# Varying an antibody Fv against a DUF736 protein

Our target is a DUF736 domain-containing protein from Alphaproteobacteria.

Target sequence: MANALGYVRQNDNGNFEGTLTLGQKSSITIVANDNKTEENHPDFRVYSNQNGEIGAGWNRVGKTSGKPFVSLTLAHPSLSPRKVYVNLGQVKGKENKGTFALLWNPED

Starting Fv, numbered sequentially along each chain: VH: QITLKESGPTLVKPTQTLTLTCTFSGFSVSDKSFKGSWIRQPPGKALEWLALIAGNDYKLNNPSLKSRLTVTKDTSKNQVVLTMTNMDPVDTATYYCARWAVAFYFDYWGQGTLVTVSS VL: DIQMTQSPSSLSTSVGDRVTITCRASQGIRKDVAWYQQKPGKAPKLLIYEASRLQSGVASRFSGSGSGTDFTFTISSLQPEDVATYFCQQSYDFPLTFGQGTKLEIK

Backbone model:
């Protein structure tokens, strides 16, 4: 059972921007991690206007579908007492091209 | 390069209040992404997480010590400050400040300061 | 509070040997475990996060695995500079809690 915590759109520069709702609605940006950054393990860093850096992301491959997707770990005490795991799911329909749902994954 | 350094008294008498400071270099405590924490280690025992403070001034104390702990920032000195009231000999420990990473891991640590609580 | 039970409490072995240390959580914590190295008189150093991810600048002989309640930390080939105490930390829920450590020595 999928629960959407928000939506993001991929920009021309490859970053994602949109909203996250965890208690409060906040603006977030998902930024690709450069090879020259000090941390090269995460593929993405997640930022909030209110809380600064709130998470990291990884390119993964779906175990059933075999298709690539982005998974996020969101961890900031003002958002949630525990870590929140999220998968980016492509929203279907031509009008939603480049739009992704933030799908909560409670036991992934 | 990010470095952290603890400073404060090394000897405190029972019932006194301990104040420790952690000076950050290479990162601003006023940054929204700032994530600071205090952790202690009694001699020969496990580490104990004490408190955290985030760049948006969100604060959380270990419930077991909740009323004894105050954590604050001094942005003019780029410091995080721990105040711990009613010290007791069981509070003798090495006190560390640390930066916690986005997933509650501690990726940068100060060298620690031993605080002895003794008559 | 989530209790982290670490074993063994101490271990003495030879240079070049494979070292295995385990950590068990009192409840399921997904992959929310970090492993630290602490040398005498020094601050802890983060080696592994999210159970199996290697921190930047850490030698590849260190590794971690596990999910749920049972976690393993491995040194594939022990080096003299690896003499230290190693401990796990759960990052699943507050208060954050640590294992009591494993003291690693060379015979």
């Amino acid at each position: 059972m999928a629960n959407a915590l928000g939506y993001v759109r991929q920009n021309d520069n490859g970053n994602f921007e949109g909203t996250l709702t965890l208690g409060q609605k906040s603006s977030i940006t998902i930024v690709a991690n450069d090879n020259k950054t000090e941390e090269n393990h995460p593929d993405f860093r997640v930022y909030s206007n209110q809380n600064g850096e709130i998470g990291a992301g990884w390119n993964r491959v779906g175990k059933t579908s075999g298709k690539p997707f982005v998974s996020l770990t969101l961890a900031h005490p003002s958002l949630s007492p525990r870590k929140v795991y999220v998968n980016l799911g492509q929203v279907k329909g031509k009008e939603n091209k480049g739009t992704f749902a933030l799908l909560w994954n409670p036991e992934d | 390069q990010i470095t952290l350094k603890e400073s404060g008294p090394t000897l405190v008498k029972p019932t006194q209040t301990l104040t420790l400071t952690c000076t950050f270099s290479g990162f601003s405590v006023s940054d929204k992404s700032f994530k600071g924490s205090w952790i202690r280690q009694p001699p020969g025992k496990a580490l104990e997480w004490l408190a955290l403070i985030a760049g948006n001034d969100y604060k959380l104390n270990n419930p077991s010590l909740k009323s004894r702990l105050t954590v604050t920032k001094d942005t003019s000195k780029n410091q995080v400050v721990l105040t711990m009231t009613n010290m007791d000999p069981v509070d003798t420990a090495t006190y560390y400040c640390a930066r916690w990473a986005v997933a509650f891991y501690f990726d940068y640590w100060g060298q620690g300061t031993l605080v002895t609580v003794s008559s | 509070d989530i209790q982290m039970t670490q074993s063994p409490s101490s271990l003495s072995t030879s240079v070049g040997d494979r070292v295995t240390i385990t950590c068990r959580a009192s409840q399921g914590i997904r992959k929310d475990v970090a492993w630290y190295q602490q040398k005498p008189g020094k601050a802890p150093k983060l080696l592994i996060y999210e159970a199996s991810r290697l921190q930047s600048g850490v030698a590849s002989r260190f590794s971690g695995s596990g999910s749920g309640t049972d976690f393993t930390f491995t040194i594939s080939s022990l080096q003299p500079e690896d003499v230290a105490t190693y401990f796990c930390q759960q990052s699943y829920d507050f208060p954050l809690t640590f294992g009591q450590g494993t003291k690693l020595e060379i015979k």

Every structure and binding effect we discuss is computed, not measured.

## 1. L:Arg53Thr and L:Asp93His

We begin in the light chain, marked L: (H: marks the heavy chain, and unprefixed residues are the target's). L:Arg53 rests against Trp58, while L:Asp93 only grazes Pro81 and Arg82. Changing them to threonine and histidine is predicted to help binding.

L:Thr53 now meets Asn40, and L:His93 settles against Pro81 and Arg82, perhaps because its ring offers more surface. Either change could be responsible. We keep both in the parent, our running best design.

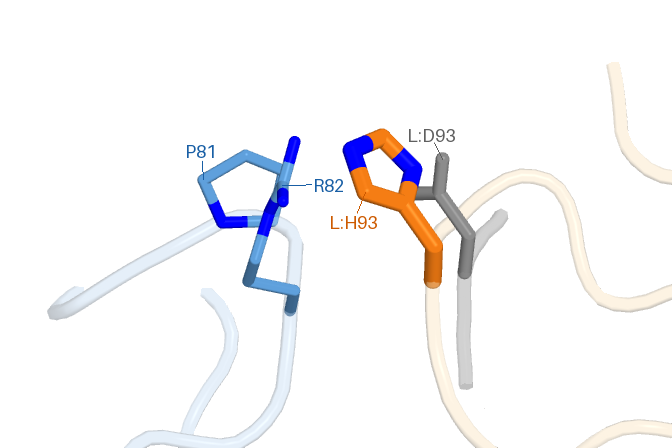
L:Asp93His beside Pro81 and Arg82, with the old side chain gray, the new one orange and target residues blue. Dashes in these pictures mark polar contacts in a single prediction; the discussion ignores those that don't recur across predictions.

## 2. H:Phe104Arg

In CDR-H3, H:Phe104 lies against Ala75, His76, Pro77 and Lys83. With arginine here, the binder is expected to bind much less tightly.

No reliable complex emerges. In this parent, arginine apparently fails to make up for the ring's packing, so phenylalanine stays.

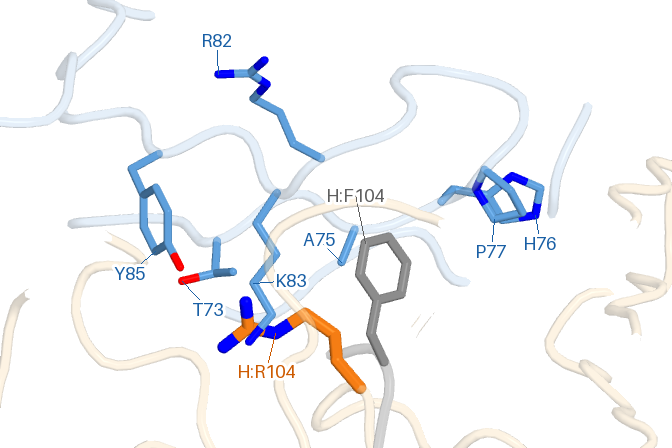
H:Phe104Arg overlaid on the parent's pose, near Ala75, His76, Pro77 and Lys83.

## 3. L:Glu50Gln

Next, L:Glu50 in CDR-L2 forms a salt bridge with Lys83. With glutamine in its place, the modelled binder plausibly binds far worse.

Its position on the target becomes uncertain. Glutamine is similar in size but neutral, which suggests that the charge matters. We keep glutamate.

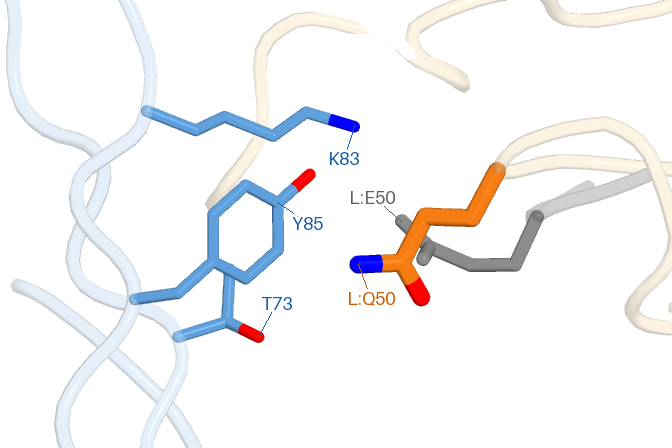
L:Glu50Gln with Thr73, Lys83 and Tyr85.

## 4. L:Thr53Ser

In the same loop, L:Thr53 touches Asn40. Trimming it to serine neither helps nor hurts predicted binding.

Serine still reaches Asn40, so threonine's methyl group seems dispensable, although some contacts elsewhere disappear. The parent stands.

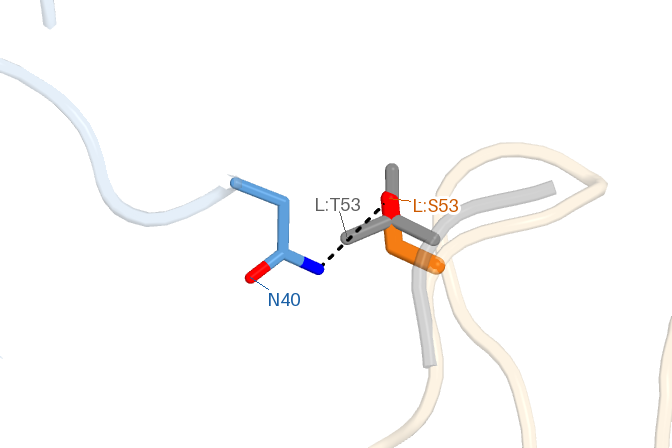
L:Thr53Ser beside Asn40.

## 5. H:Ala54Val and L:Ser91Ile

H:Ala54 in CDR-H2 just brushes His76, while L:Ser91 in CDR-L3 hydrogen-bonds to Lys83 through both backbone and side chain. With valine and isoleucine, we expect much weaker binding.

There is no dependable structure to inspect. Losing the hydroxyl beside Lys83 could be costly, as could branched bulk at either site. We take neither change.

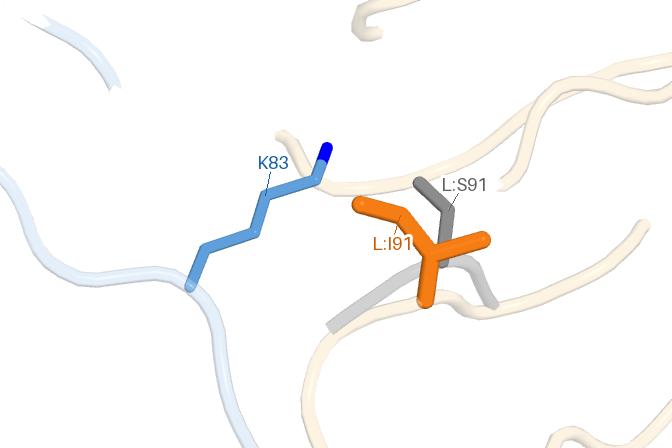
L:Ser91Ile overlaid on the parent's pose, beside Lys83.

## 6. H:Tyr58Thr and H:Trp100Glu

Now consider two aromatics. H:Tyr58 in CDR-H2 covers Pro77 and Ser78, and H:Trp100 in CDR-H3 lightly touches Pro77. With threonine and glutamate in place, the prediction is for worse binding.

H:Thr58 still meets Pro77 and hydrogen-bonds to Ser78, but H:Glu100 finds no lasting partner. The nonpolar proline probably prefers larger, greasier neighbours, though we cannot separate the two effects. Both aromatics stay.

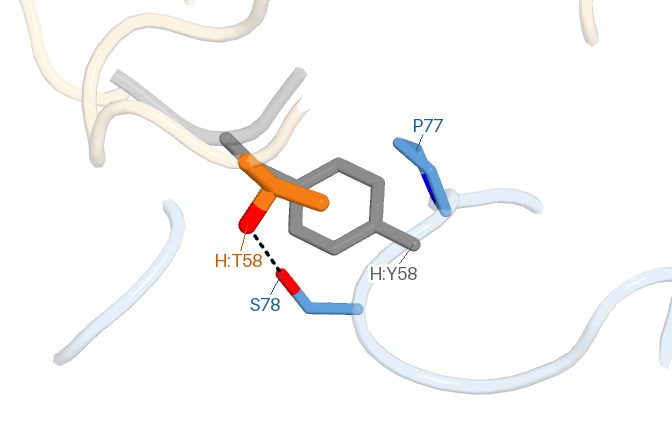
H:Tyr58Thr beside Pro77 and Ser78.

## 7. H:Ala54Asn and L:Ser91Glu

We return to H:Ala54, at the edge of His76, and L:Ser91, hydrogen-bonded to Lys83. Asparagine and glutamate together hurt computed binding.

Yet H:Asn54 hydrogen-bonds to His76 and the Asn51 backbone, and L:Glu91 forms a salt bridge with Lys83. Meanwhile, H:Ala103 loses its backbone bond to that lysine. Burying larger polar groups may cost more than their new bonds repay, so we keep the parent.

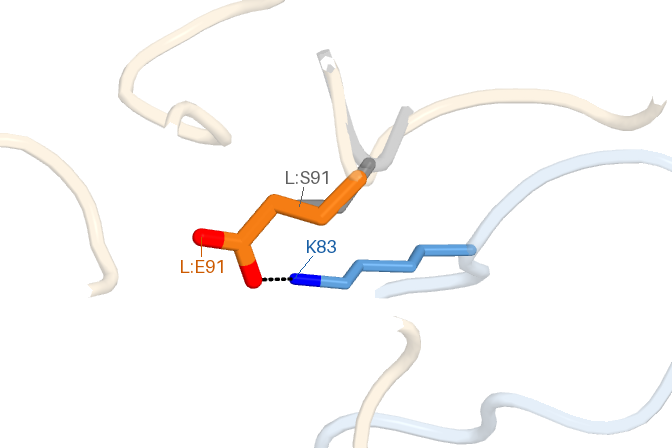
L:Ser91Glu beside Lys83.

## 8. H:Ser33Lys and L:Tyr49Gln

H:Ser33 in CDR-H1 sits against Glu53, and the framework residue L:Tyr49 skims Asn40. With lysine and glutamine, the binder is expected to bind far less tightly.

You might picture lysine pairing with Glu53, but no convincing arrangement appears. It may be too long, or the loss of tyrosine may matter. We drop both changes.

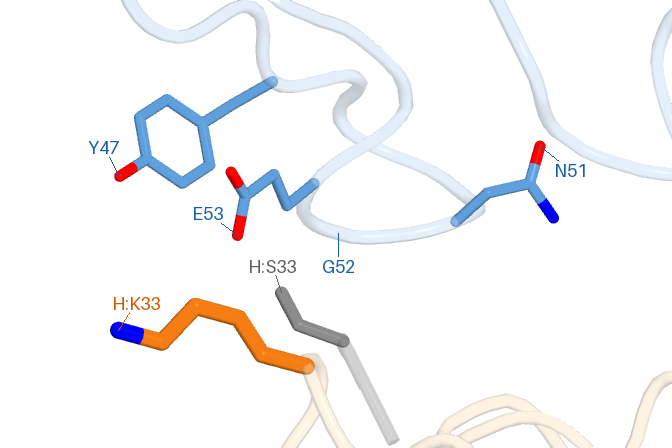
H:Ser33Lys with Tyr47, Asn51, Gly52 and Glu53.

## 9. H:Phe104Ser

Recall that H:Phe104 contacts Ala75, His76, Pro77 and Lys83. With serine there, the modelled binder plausibly binds much worse.

The complex cannot be placed with confidence. Serine is probably too small to fill the ring's space, and the parent is retained.

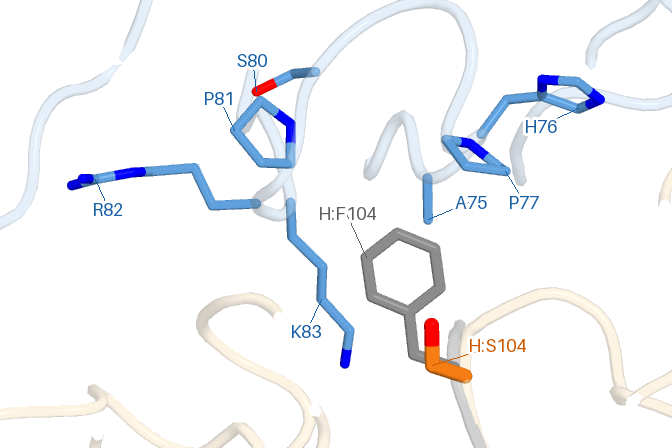
H:Phe104Ser overlaid on the parent's pose, near Ala75, His76, Pro77 and Lys83.

## 10. H:Ala103Leu and L:Phe94Ile

H:Ala103 in CDR-H3 bonds to Lys83 through its backbone. L:Phe94 in CDR-L3 leans on Pro77 and Pro81, sharing a backbone hydrogen bond with the latter. Leucine and isoleucine together help predicted binding greatly.

H:Leu103 keeps its bond and reaches Ala56 and Thr73, while L:Ile94 preserves the phenylalanine's contacts. Added nonpolar packing against the target's strands is a likely reason, although neither change is tested alone. This is our new parent.

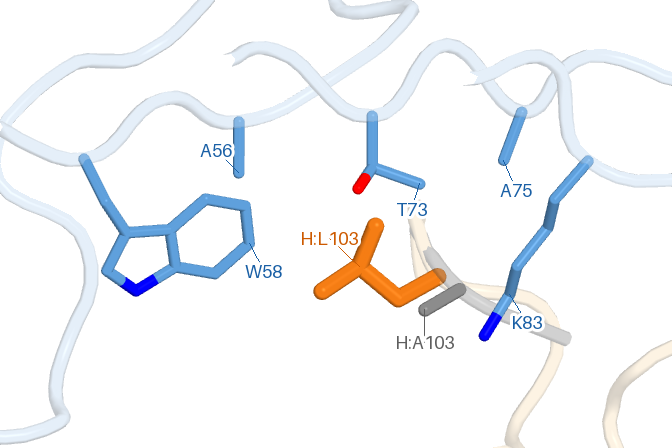
H:Ala103Leu with Ala56, Trp58, Thr73, Ala75 and Lys83.

## 11. H:Phe104Arg

In this parent, H:Phe104 touches Ala75, His76, Pro77, Arg82 and Lys83. With arginine, the binder is expected to bind more tightly.

H:Arg104 lies along Ala75 and Lys83 and hydrogen-bonds to the backbones of Ala75, Ser80 and Pro81. Its guanidinium group is well suited to gathering carbonyl oxygens. Notice that the identical change fared far worse in variant 2. Perhaps H:Leu103, L:Ile94 or both reshape the site to admit it. We carry arginine forward.

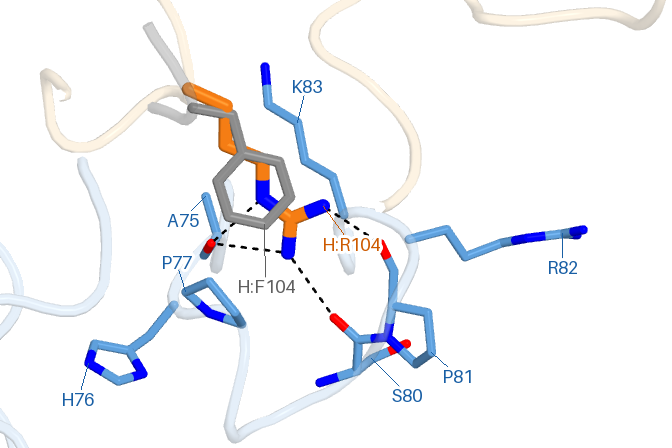
H:Phe104Arg with Ala75, Ser80, Pro81 and Lys83.

## 12. L:Arg30Lys and L:Tyr92Glu

L:Arg30 in CDR-L1 contacts Tyr85 and Glu107 and bonds to the Asn105 backbone. L:Tyr92 in CDR-L3 rests on Arg82 and Tyr85, with a backbone bond to Lys83. With lysine and glutamate in place, predicted binding is about the same.

L:Lys30 loses the Asn105 bond, while L:Glu92 gives up Tyr85 and gains a salt bridge to Arg82. Gains and losses may cancel, and the parent stays.

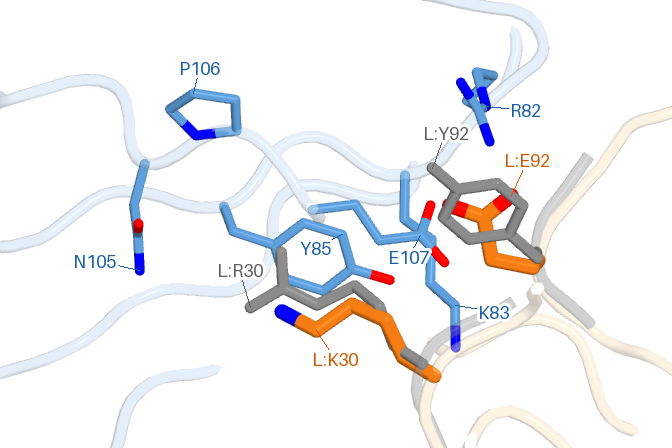
L:Tyr92Glu and L:Arg30Lys with Arg82, Lys83, Tyr85, Asn105 and Glu107.

## 13. H:Leu103Lys

H:Leu103 now nestles against Ala56, Trp58 and Thr73, its backbone still bonded to Lys83. Changing it to lysine hurts computed binding badly.

We get no trustworthy complex. This patch accommodates alanine or leucine, so burying a charge is the likely problem. Leucine remains.

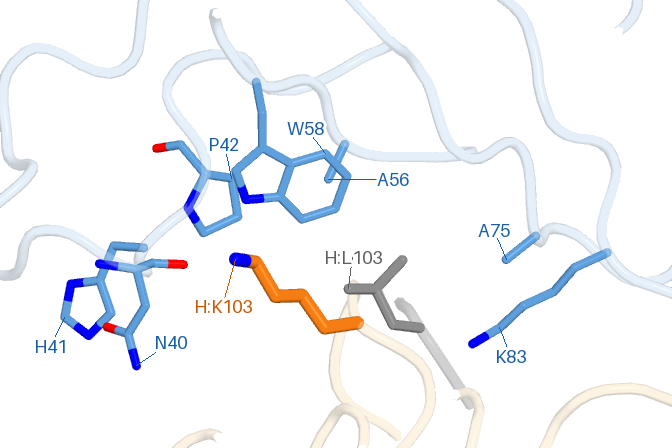
H:Leu103Lys overlaid on the parent's pose, near Ala56, Trp58, Ala75 and Lys83.

## 14. L:Arg30His

Here we change only L:Arg30, the neighbour of Tyr85, Asn105 and Glu107. With histidine, the binder is expected to bind about as tightly.

L:His30 keeps Tyr85 and turns to Asp108, touching it and bonding to its backbone. The target's chain end seems to offer interchangeable partners. We stay with arginine.

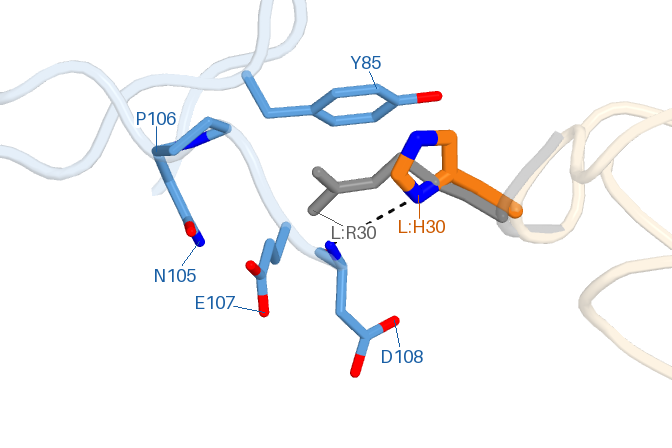
L:Arg30His with Tyr85, Asn105, Glu107 and Asp108.

## 15. L:Tyr49Asp and L:Thr53Met

L:Tyr49 makes only glancing contact with His41, and L:Thr53 sits against Asn40. With aspartate and methionine, the modelled binder plausibly binds much the same.

L:Asp49 has no persistent partner, and L:Met53 keeps the Asn40 contact. This edge looks tolerant, which hints, without proving it, that H:Ser33Lys was the trouble in variant 8. Neither change is adopted.

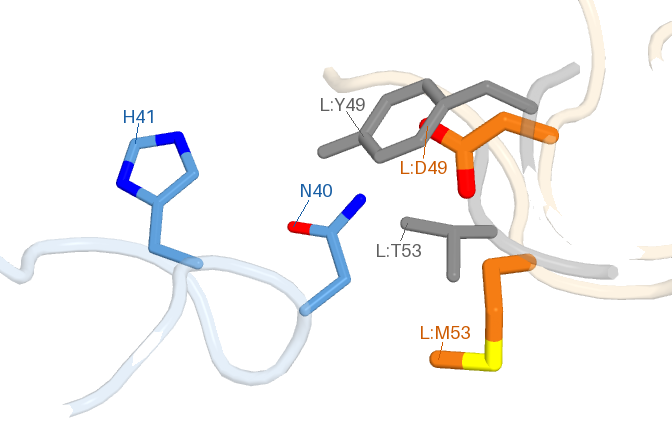
L:Thr53Met and L:Tyr49Asp beside Asn40 and His41.

## What this target wants

The best design overall is variant 11, predicted to bind far better than the start. It carries H:Ala103Leu, H:Phe104Arg, L:Arg53Thr, L:Asp93His and L:Phe94Ile.

Its sequence: VH: QITLKESGPTLVKPTQTLTLTCTFSGFSVSDKSFKGSWIRQPPGKALEWLALIAGNDYKLNNPSLKSRLTVTKDTSKNQVVLTMTNMDPVDTATYYCARWAVLRYFDYWGQGTLVTVSS VL: DIQMTQSPSSLSTSVGDRVTITCRASQGIRKDVAWYQQKPGKAPKLLIYEASTLQSGVASRFSGSGSGTDFTFTISSLQPEDVATYFCQQSYHIPLTFGQGTKLEIK

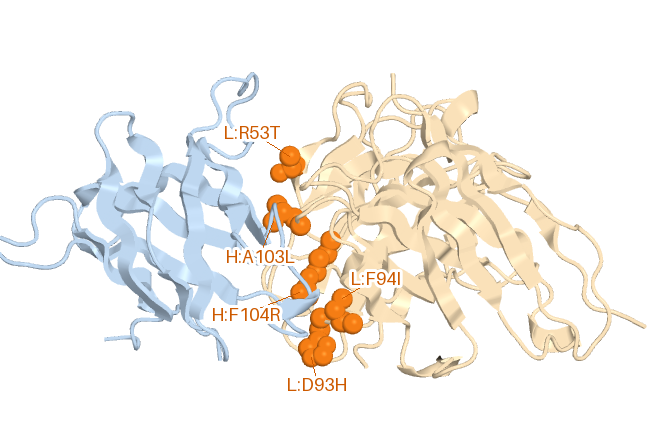
The whole final complex, with the target pale blue, the binder pale orange and side chains that differ from the start as orange spheres.

So what do the predictions favor? First, they favor surrounding Lys83 with acids at L:32 and L:50 and a small hydrogen-bonding serine at L:91. Second, they favor nonpolar cover for the prolines, with H:Tyr58, H:Trp100 and L:Ile94 around Pro77, and L:Ile94 joining the L:His93 ring at Pro81. Third, they favor leucine at H:103 against Ala56, Trp58 and Thr73, next to a large residue at H:104. Arginine does best there, but only in the parent that already has H:Leu103 and L:Ile94.

Positions L:30 and L:53 allow more freedom. The predictions argue against neutralizing L:Glu50, putting lysine at H:103 or shrinking H:104 to serine. On the less direct evidence of paired changes, they also favor keeping the heavy-chain aromatics by Pro77 and leaving H:33, H:54 and L:91 small, even where a longer side chain promises a salt bridge.